# Mutating a minibinder against sporulation protein YabP

The target is sporulation protein YabP from an Oscillospiraceae bacterium.

Target sequence: MAEKGIEQERKHALSMREREYINIMGVTEVESFDDRMVQLQTDCGELTLEGEGLHIATLDIGRGLVEVTGHINGFYYQDSTQQKKGLRARFFG

Starting binder: SEEEDKAILDELLYYTNITAKLKKELEASDDPEEIEELAEEIDKYIEIMKELAKKLENSSSKSVQSLRGLFLNSIDRFENAVKEKLAQ

Predicted starting complex, target first:
């Protein structure tokens, strides 16, 4: 009764503060990370964060929560269906 | 178990973040004595991270195994950073 569906709050959302902190909800998988780039799967597509000194501050995949700190230069989405097939197939040619 | 794997991943994240800060300090330093001390401290945290990653070796969770691989990549980058700095 008190453990209500925290796991049911998986809608993707993103909030950023001062380009130094970004809170990301609705994450289904972490694809890669290093100090310059973080790539995450979400229900709204693959999210790529780019920056400098990026560090994952919180990683809770059961709740779909990822928090990243560092200096954020940008972020963008790609459709995961197109990325899975088209890009790699083209380059193996 | 799921709860045990989460605790180990949290520890890996904690040590990865500490080590990344030390790596930044290492790369910025020109003091040979400070470089040696930072490199030694980083190597100590790398060994802790390797032990934690080994505890996840047999996890049946694909998400945990994928994250384990990402942390192993971080360890490799830390090791290379130390080697490169000491070679200067």
């Amino acid at each position: 009764m008190a453990e209500k569906g925290i796991e049911q709050e998986r809608k993707h959302a993103l909030s950023m503060r001062e380009r130094e902190y970004i809170n990301i909800m609705g994450v289904t998988e972490v694809e890669s990370f290093d100090d310059r780039m973080v790539q995450l799967q979400t229900d709204c597509g693959e999210l790529t964060l780019e920056g400098e000194g990026l560090h994952i501050a919180t990683l809770d995949i059961g709740r779909g929560l990822v928090e990243v700190t560092g200096h954020i230069n940008g972020f963008y989405y790609q459709d995961s269906t197109q990325q899975k097939k088209g890009l790699r197939a083209r380059f193996f040619g | 178990s799921e709860e045990e794997d989460k605790a180990i991943l949290d520890e890996l994240l904690y040590y990865t973040n500490i080590t990344a800060k030390l790596k930044k300090e290492l790369e910025a330093s020109d003091d040979p004595e400070e470089i040696e001390e930072l490199a030694e401290e980083i190597d100590k945290y790398i060994e802790i991270m390797k032990e934690l990653a080994k505890k996840l070796e047999n996890s049946s969770s694909k998400s945990v195994q994928s994250l384990r691989g990402l942390f192993l990549n971080s360890i490799d980058r830390f090791e290379n950073a130390v080697k490169e700095k000491l070679a200067q």

All structures and binding effects here are computed by a model, not measured.

## Helix 3 and the binder's N-terminus

The first mutant changes glutamate 2 to methionine, alanine 20 to serine and serine 66 to lysine. Predicted binding is improved, and this becomes the running best. In helix 3, Ser66 only brushes the target's Glu29 and Val30, whereas Lys66 lies against Glu29 and Glu31 and forms salt bridges with both. The binder's Phe71 also picks up target Leu59. Positions 2 and 20 make no lasting contact, so charge pairing is the likeliest explanation, though the lysine is not tested alone.

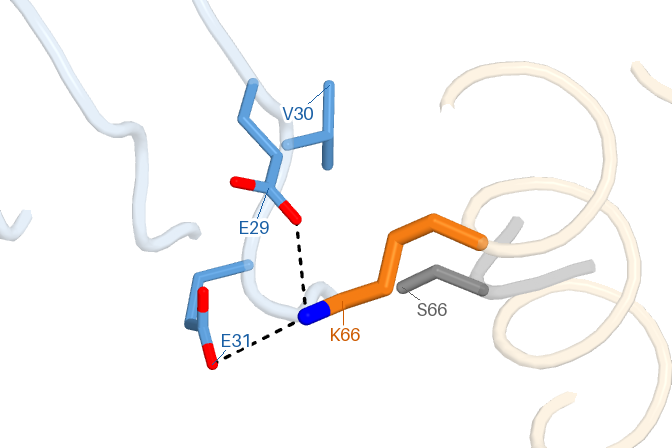
Serine 66 to lysine beside target Glu29, Val30 and Glu31, with the old side chain gray, the new one orange and the target's residues blue. Each close-up shows one of several predicted models, with close polar atoms joined by dashes; the discussion ignores those that don't recur across predictions.

Next come serine 1 to leucine, aspartate 5 to phenylalanine and lysine 62 to asparagine. The result is a predicted loss. None of these positions holds a contact with the target before or after, so the interface offers no explanation.

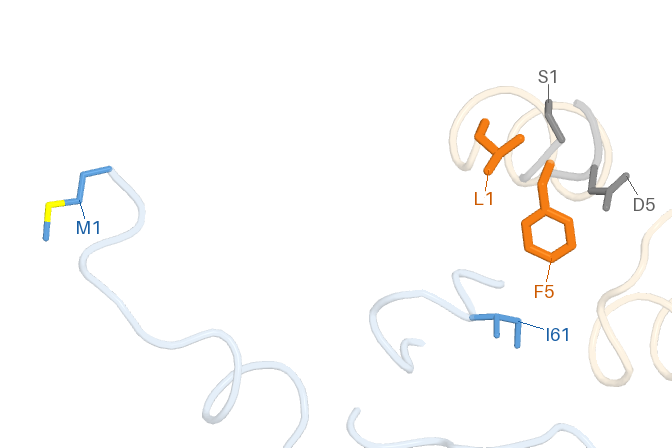
Aspartate 5 to phenylalanine and serine 1 to leucine, with target Met1 and Ile61.

Changing leucine 70 to phenylalanine makes the binder much less likely to bind, by the model. Leu70 rests on the target strand formed by Val30, Glu31, Ser32 and Phe33, and the mutant cannot be placed with confidence. A rigid aromatic ring may fit poorly where the branched leucine sits.

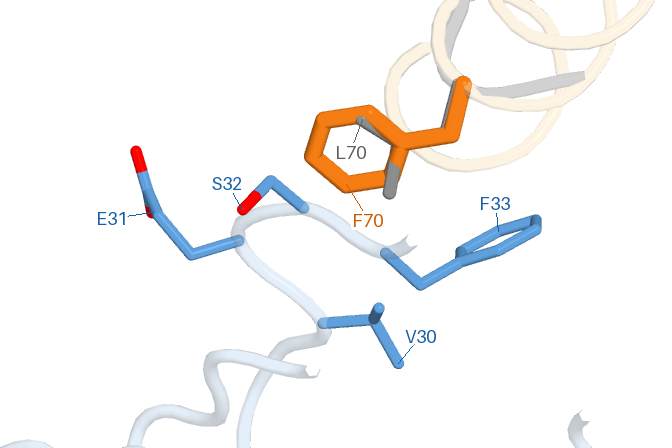
Leucine 70 to phenylalanine, laid onto the earlier pose, with target Val30 through Phe33.

Arginine 77 to methionine brings a large predicted loss. The arginine hydrogen-bonds to the backbone of target Phe33, and without it no reliable complex emerges. Methionine has a long side chain too, but no donor group, which may be why it cannot stand in.

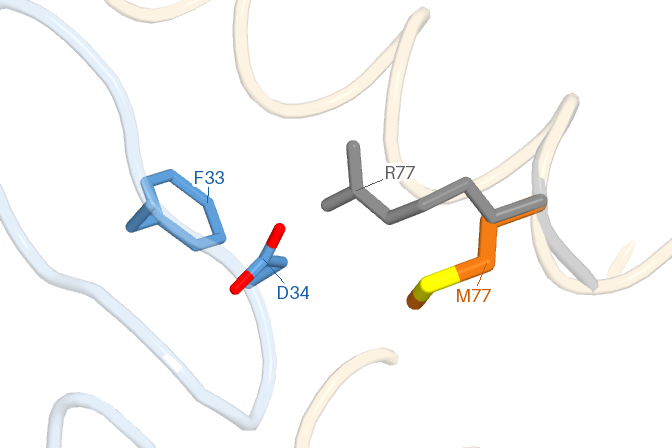
Arginine 77 to methionine, overlaid on the earlier pose, with target Phe33 and Asp34.

## Leu13, the loop at Ser60 and the flanking positions

With leucine 13 changed to phenylalanine, predicted binding is sharply reduced. Leu13, in helix 1, nestles against Ile56 and Thr58 on another target strand, while the mutant's placement is uncertain. Since phenylalanine is also hydrophobic, size or shape is the probable difficulty.

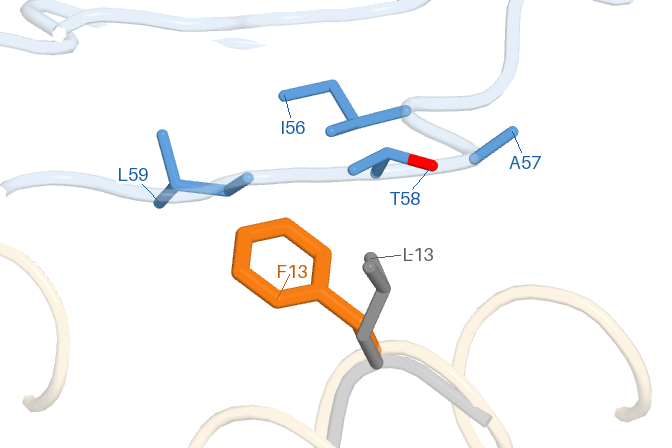
Leucine 13 to phenylalanine, with target Ile56, Ala57, Thr58 and Leu59.

Serine 60 to glutamine, in a binder loop, gives a predicted loss. Neither residue stays in contact with the target, but the binder's Lys66 stops packing against Glu29 and its Phe71 leaves Leu59. The loop might influence how the neighboring helix 3 sits.

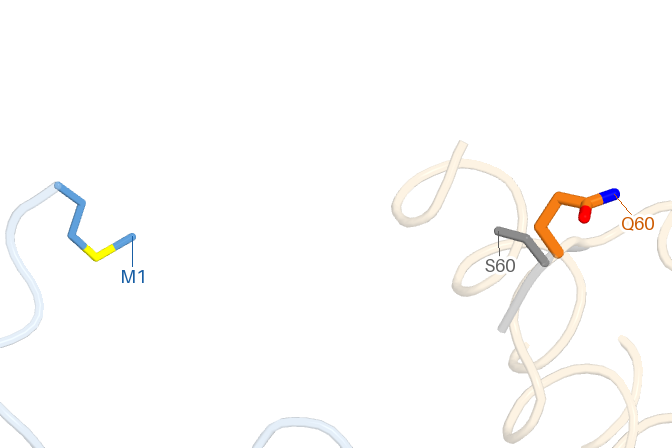
Serine 60 to glutamine, with target Met1.

The next mutant takes lysine 66 to alanine, and predicted binding falls steeply. Alanine cannot form the salt bridges to target Glu29 and Glu31, and the model finds no convincing arrangement. This supports a role for the positive charge, although the starting design docks with serine here, so the missing bridges may not explain the whole drop.

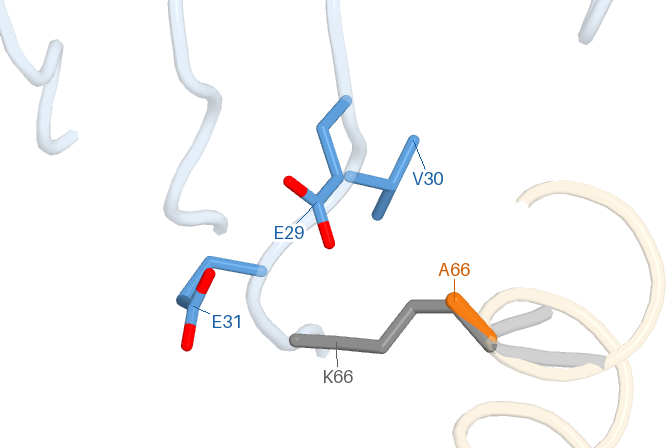
Lysine 66 to alanine, laid onto the earlier pose, with target Glu29, Val30 and Glu31.

Methionine 2 to phenylalanine produces a large predicted loss. Neither side chain engages the target steadily. The binder's Phe71 loses its contact with target Leu59, but that hardly accounts for an effect this size.

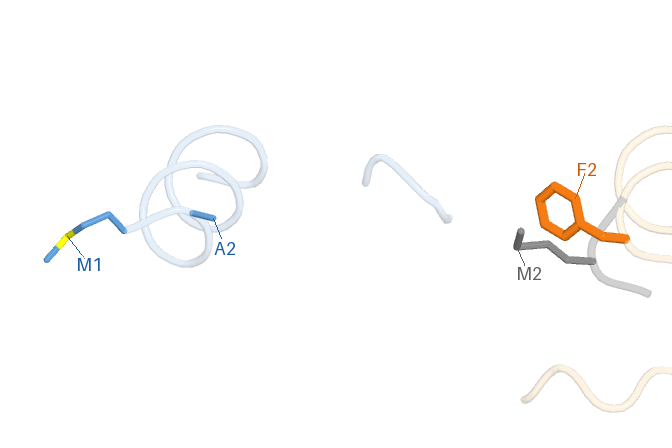
Methionine 2 to phenylalanine, with target Met1 and Ala2.

## Leu70 and the first turns of helix 1

When leucine 70 becomes methionine, the design is far less likely to bind, by the model. Leucine's packing along target Val30 to Phe33 gives way to an uncertain pose. Methionine is flexible and close to leucine in volume, so bulk alone seems not to be the issue. The site appears to prefer leucine's branched shape.

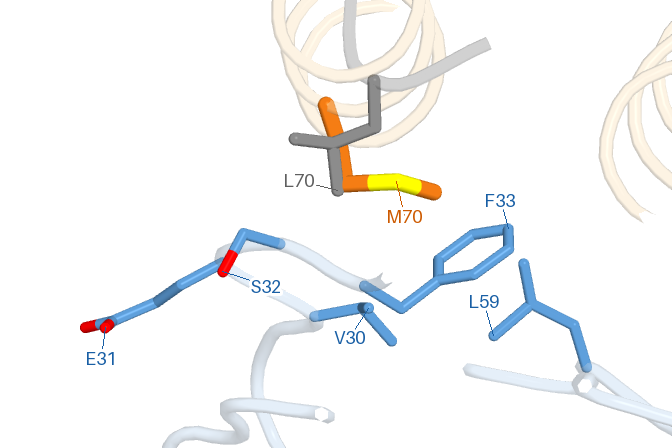
Leucine 70 to methionine, with target Val30 through Phe33 and Leu59.

Aspartate 10 to glycine greatly reduces predicted binding. Asp10 only grazes target Leu59, and glycine makes no steady contact. So little is lost directly that the cause may be glycine's tendency to loosen a helix, here the one carrying Leu13.

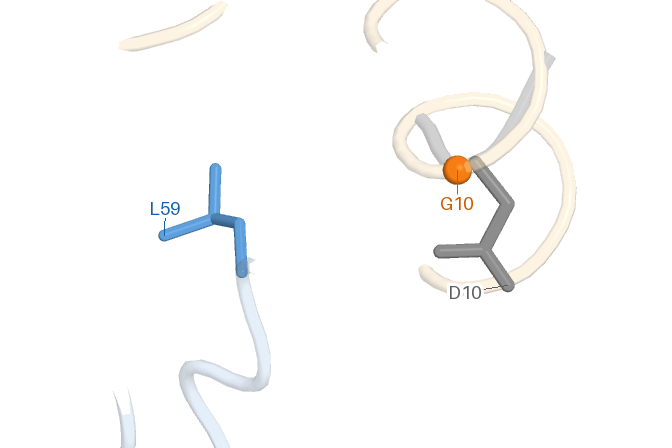
Aspartate 10 to glycine, with target Leu59.

Three helix 1 mutations come together: aspartate 5 to asparagine, lysine 6 to aspartate and lysine 23 to methionine. The predicted loss is large, and the mutant has no dependable pose. Beforehand, Asp5 has no stable contact, while Lys6 and Lys23 lightly touch the target's Asp60 and Asp35, respectively. Removing two positive charges near acidic residues, and making one of them negative, is plausibly unfavorable, but no single mutation can be blamed.

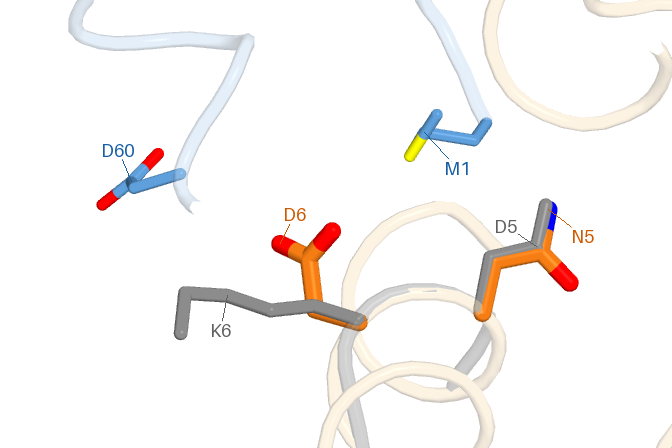
Lysine 6 to aspartate and aspartate 5 to asparagine, overlaid on the earlier pose, with target Met1 and Asp60.

Another mutant combines lysine 6 to methionine, lysine 62 to arginine and serine 74 to alanine. Predicted binding is essentially unchanged, and the running best stays. Position 6 trades a glancing contact with target Asp60 for one with Leu59, Arg62 just reaches Glu29, and position 74 still skims Phe33. The binder's Lys66 and Phe71 lose their packing on Glu29 and Leu59. Small effects may cancel, or these peripheral contacts may matter little.

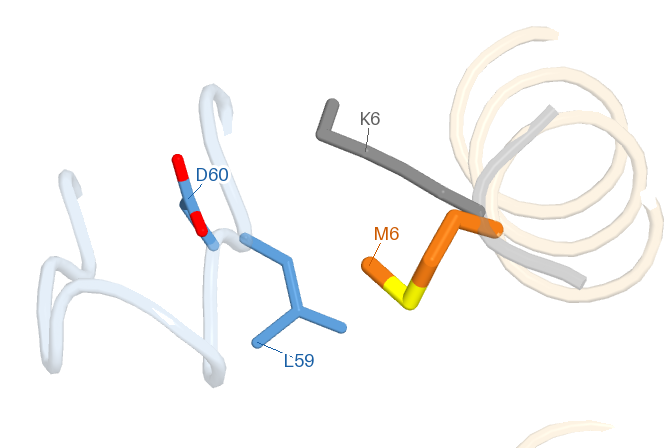
Lysine 6 to methionine, with target Leu59 and Asp60.

Leucine 70 to histidine leads to a heavy predicted loss. The model can no longer settle on a complex, and a polar ring seems a poor substitute against target Val30 and Phe33. With phenylalanine and methionine also disfavored, this position appears to need both hydrophobicity and a particular shape.

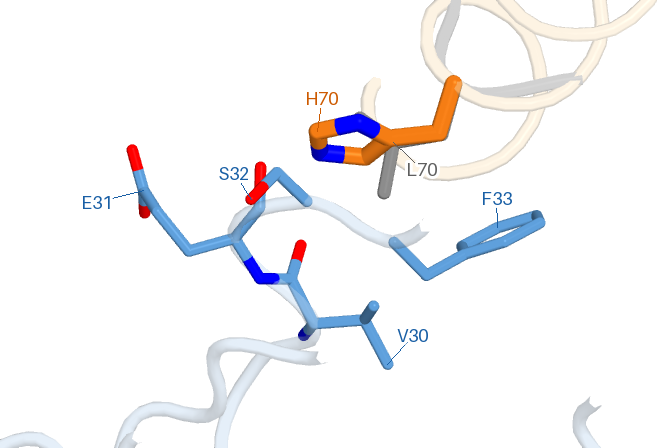
Leucine 70 to histidine, laid onto the earlier pose, with target Val30 through Phe33.

## Helix 1 along the target's His55–Ile61 segment

For leucine 13 to arginine, predicted binding is strongly reduced. A long, charged side chain replaces the one that sits on target Ile56 and Thr58, and no trustworthy pose results. Together with the phenylalanine mutant, this suggests a snug site suited to a compact aliphatic residue.

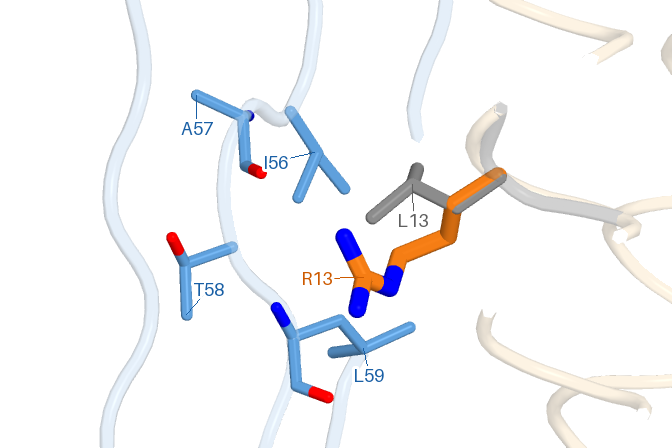
Leucine 13 to arginine, overlaid on the earlier pose, with target Ile56 through Leu59.

Lysine 21 to aspartate yields a large predicted gain and becomes the running best. Lys21 has no steady partner, but Asp21 hydrogen-bonds to target His55, which the binder's Asn17 already rests against in the starting design. A carboxylate is a good acceptor for a histidine ring's NH, so this bond probably contributes. Meanwhile, the binder's Leu13 shifts from Thr58 to Leu59, and Phe71 lets go of Leu59, so that Phe71 contact appears dispensable.

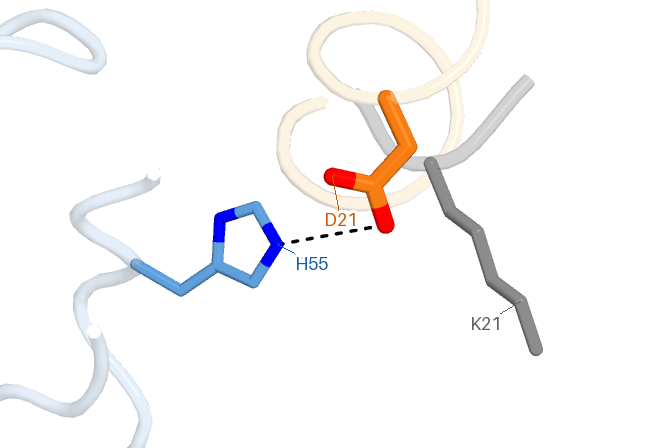
Lysine 21 to aspartate, with target His55.

On that background, a mutant changes aspartate 21 to glutamate, lysine 66 to arginine and arginine 77 to alanine. It is much less likely to bind, by the model. Glu21 keeps the hydrogen bond to target His55 and adds packing there. Arg66 keeps the Glu29 salt bridge but exchanges the Glu31 bridge for hydrogen bonds to the backbone of Val30 and Glu31. Arg77, which in this background only brushes target Asp34, gives way to an alanine with no lasting contact, and the binder's Leu13 moves back from Leu59 to Thr58. The earlier methionine result makes position 77 a suspect, but the three effects cannot be separated.

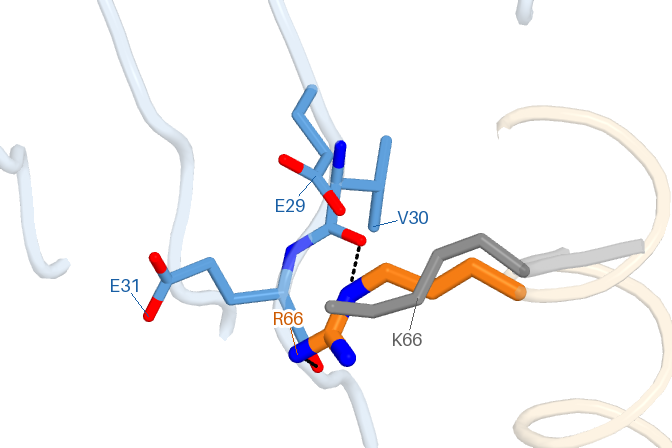
Lysine 66 to arginine, with target Glu29, Val30 and Glu31.

Lysine 6 to glutamine improves predicted binding and is carried forward. Lys6 makes only faint contact with target Leu59 and Asp60, while Gln6 hydrogen-bonds to the backbone of Leu59 and Ile61. Its amide can both donate and accept, which suits exposed backbone. The binder's Leu9 and Leu67 also now pack against target Ile61, perhaps because the new bonds hold that segment in place.

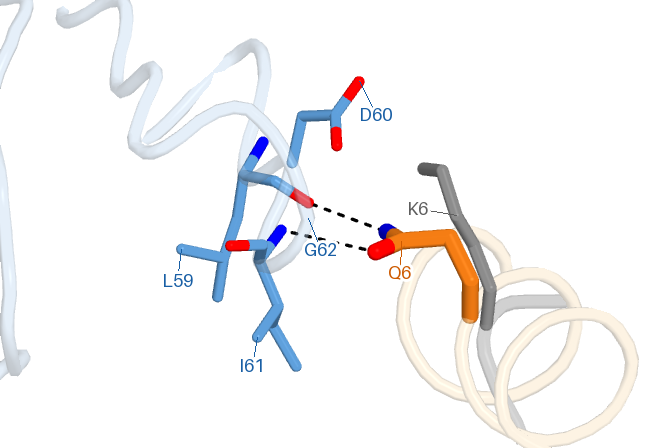
Lysine 6 to glutamine, with target Leu59, Asp60, Ile61 and Gly62.

## What the predictions favor against YabP

That mutant is the overall best, with a confidently modelled interface and a large predicted gain over the start. It carries Met2, Gln6, Ser20, Asp21 and Lys66.

Final binder: SMEEDQAILDELLYYTNITSDLKKELEASDDPEEIEELAEEIDKYIEIMKELAKKLENSSSKSVQKLRGLFLNSIDRFENAVKEKLAQ

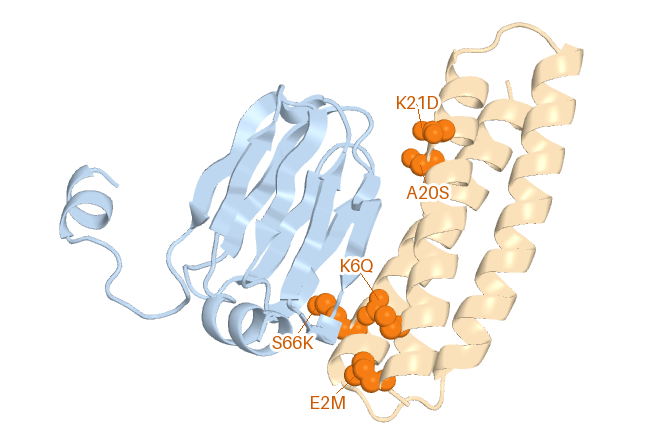
The whole final complex, with the target pale blue, the binder pale orange and the side chains that differ from the start as orange spheres.

The predictions favor a hydrophobic center built on two binder leucines: Leu13 against target Ile56, Thr58 and Leu59, and Leu70 against Val30 through Phe33. The binder's Leu9, Leu67 and Phe71 extend this patch, covering target Ile61, Val30, Leu59 and Phe33 between them, though they are never mutated.

Around that center, the model prefers polar side chains with specific partners on the target. On helix 1, these are glutamine at 6 for the Leu59 and Ile61 backbone and aspartate at 21 for His55, with the untested Asn17 bonding to the Ile56 backbone. On helix 3, they are lysine at 66 for Glu29 and Glu31, and arginine at 77 for the Phe33 backbone.

The predictions argue against replacing either central leucine, even with another hydrophobic residue, against removing the charge at 66 or 77, and against glycine at 10. Positions away from the target also deserve caution, since mutations at binder residues 2 and 60 reduce predicted binding without any steady contact of their own.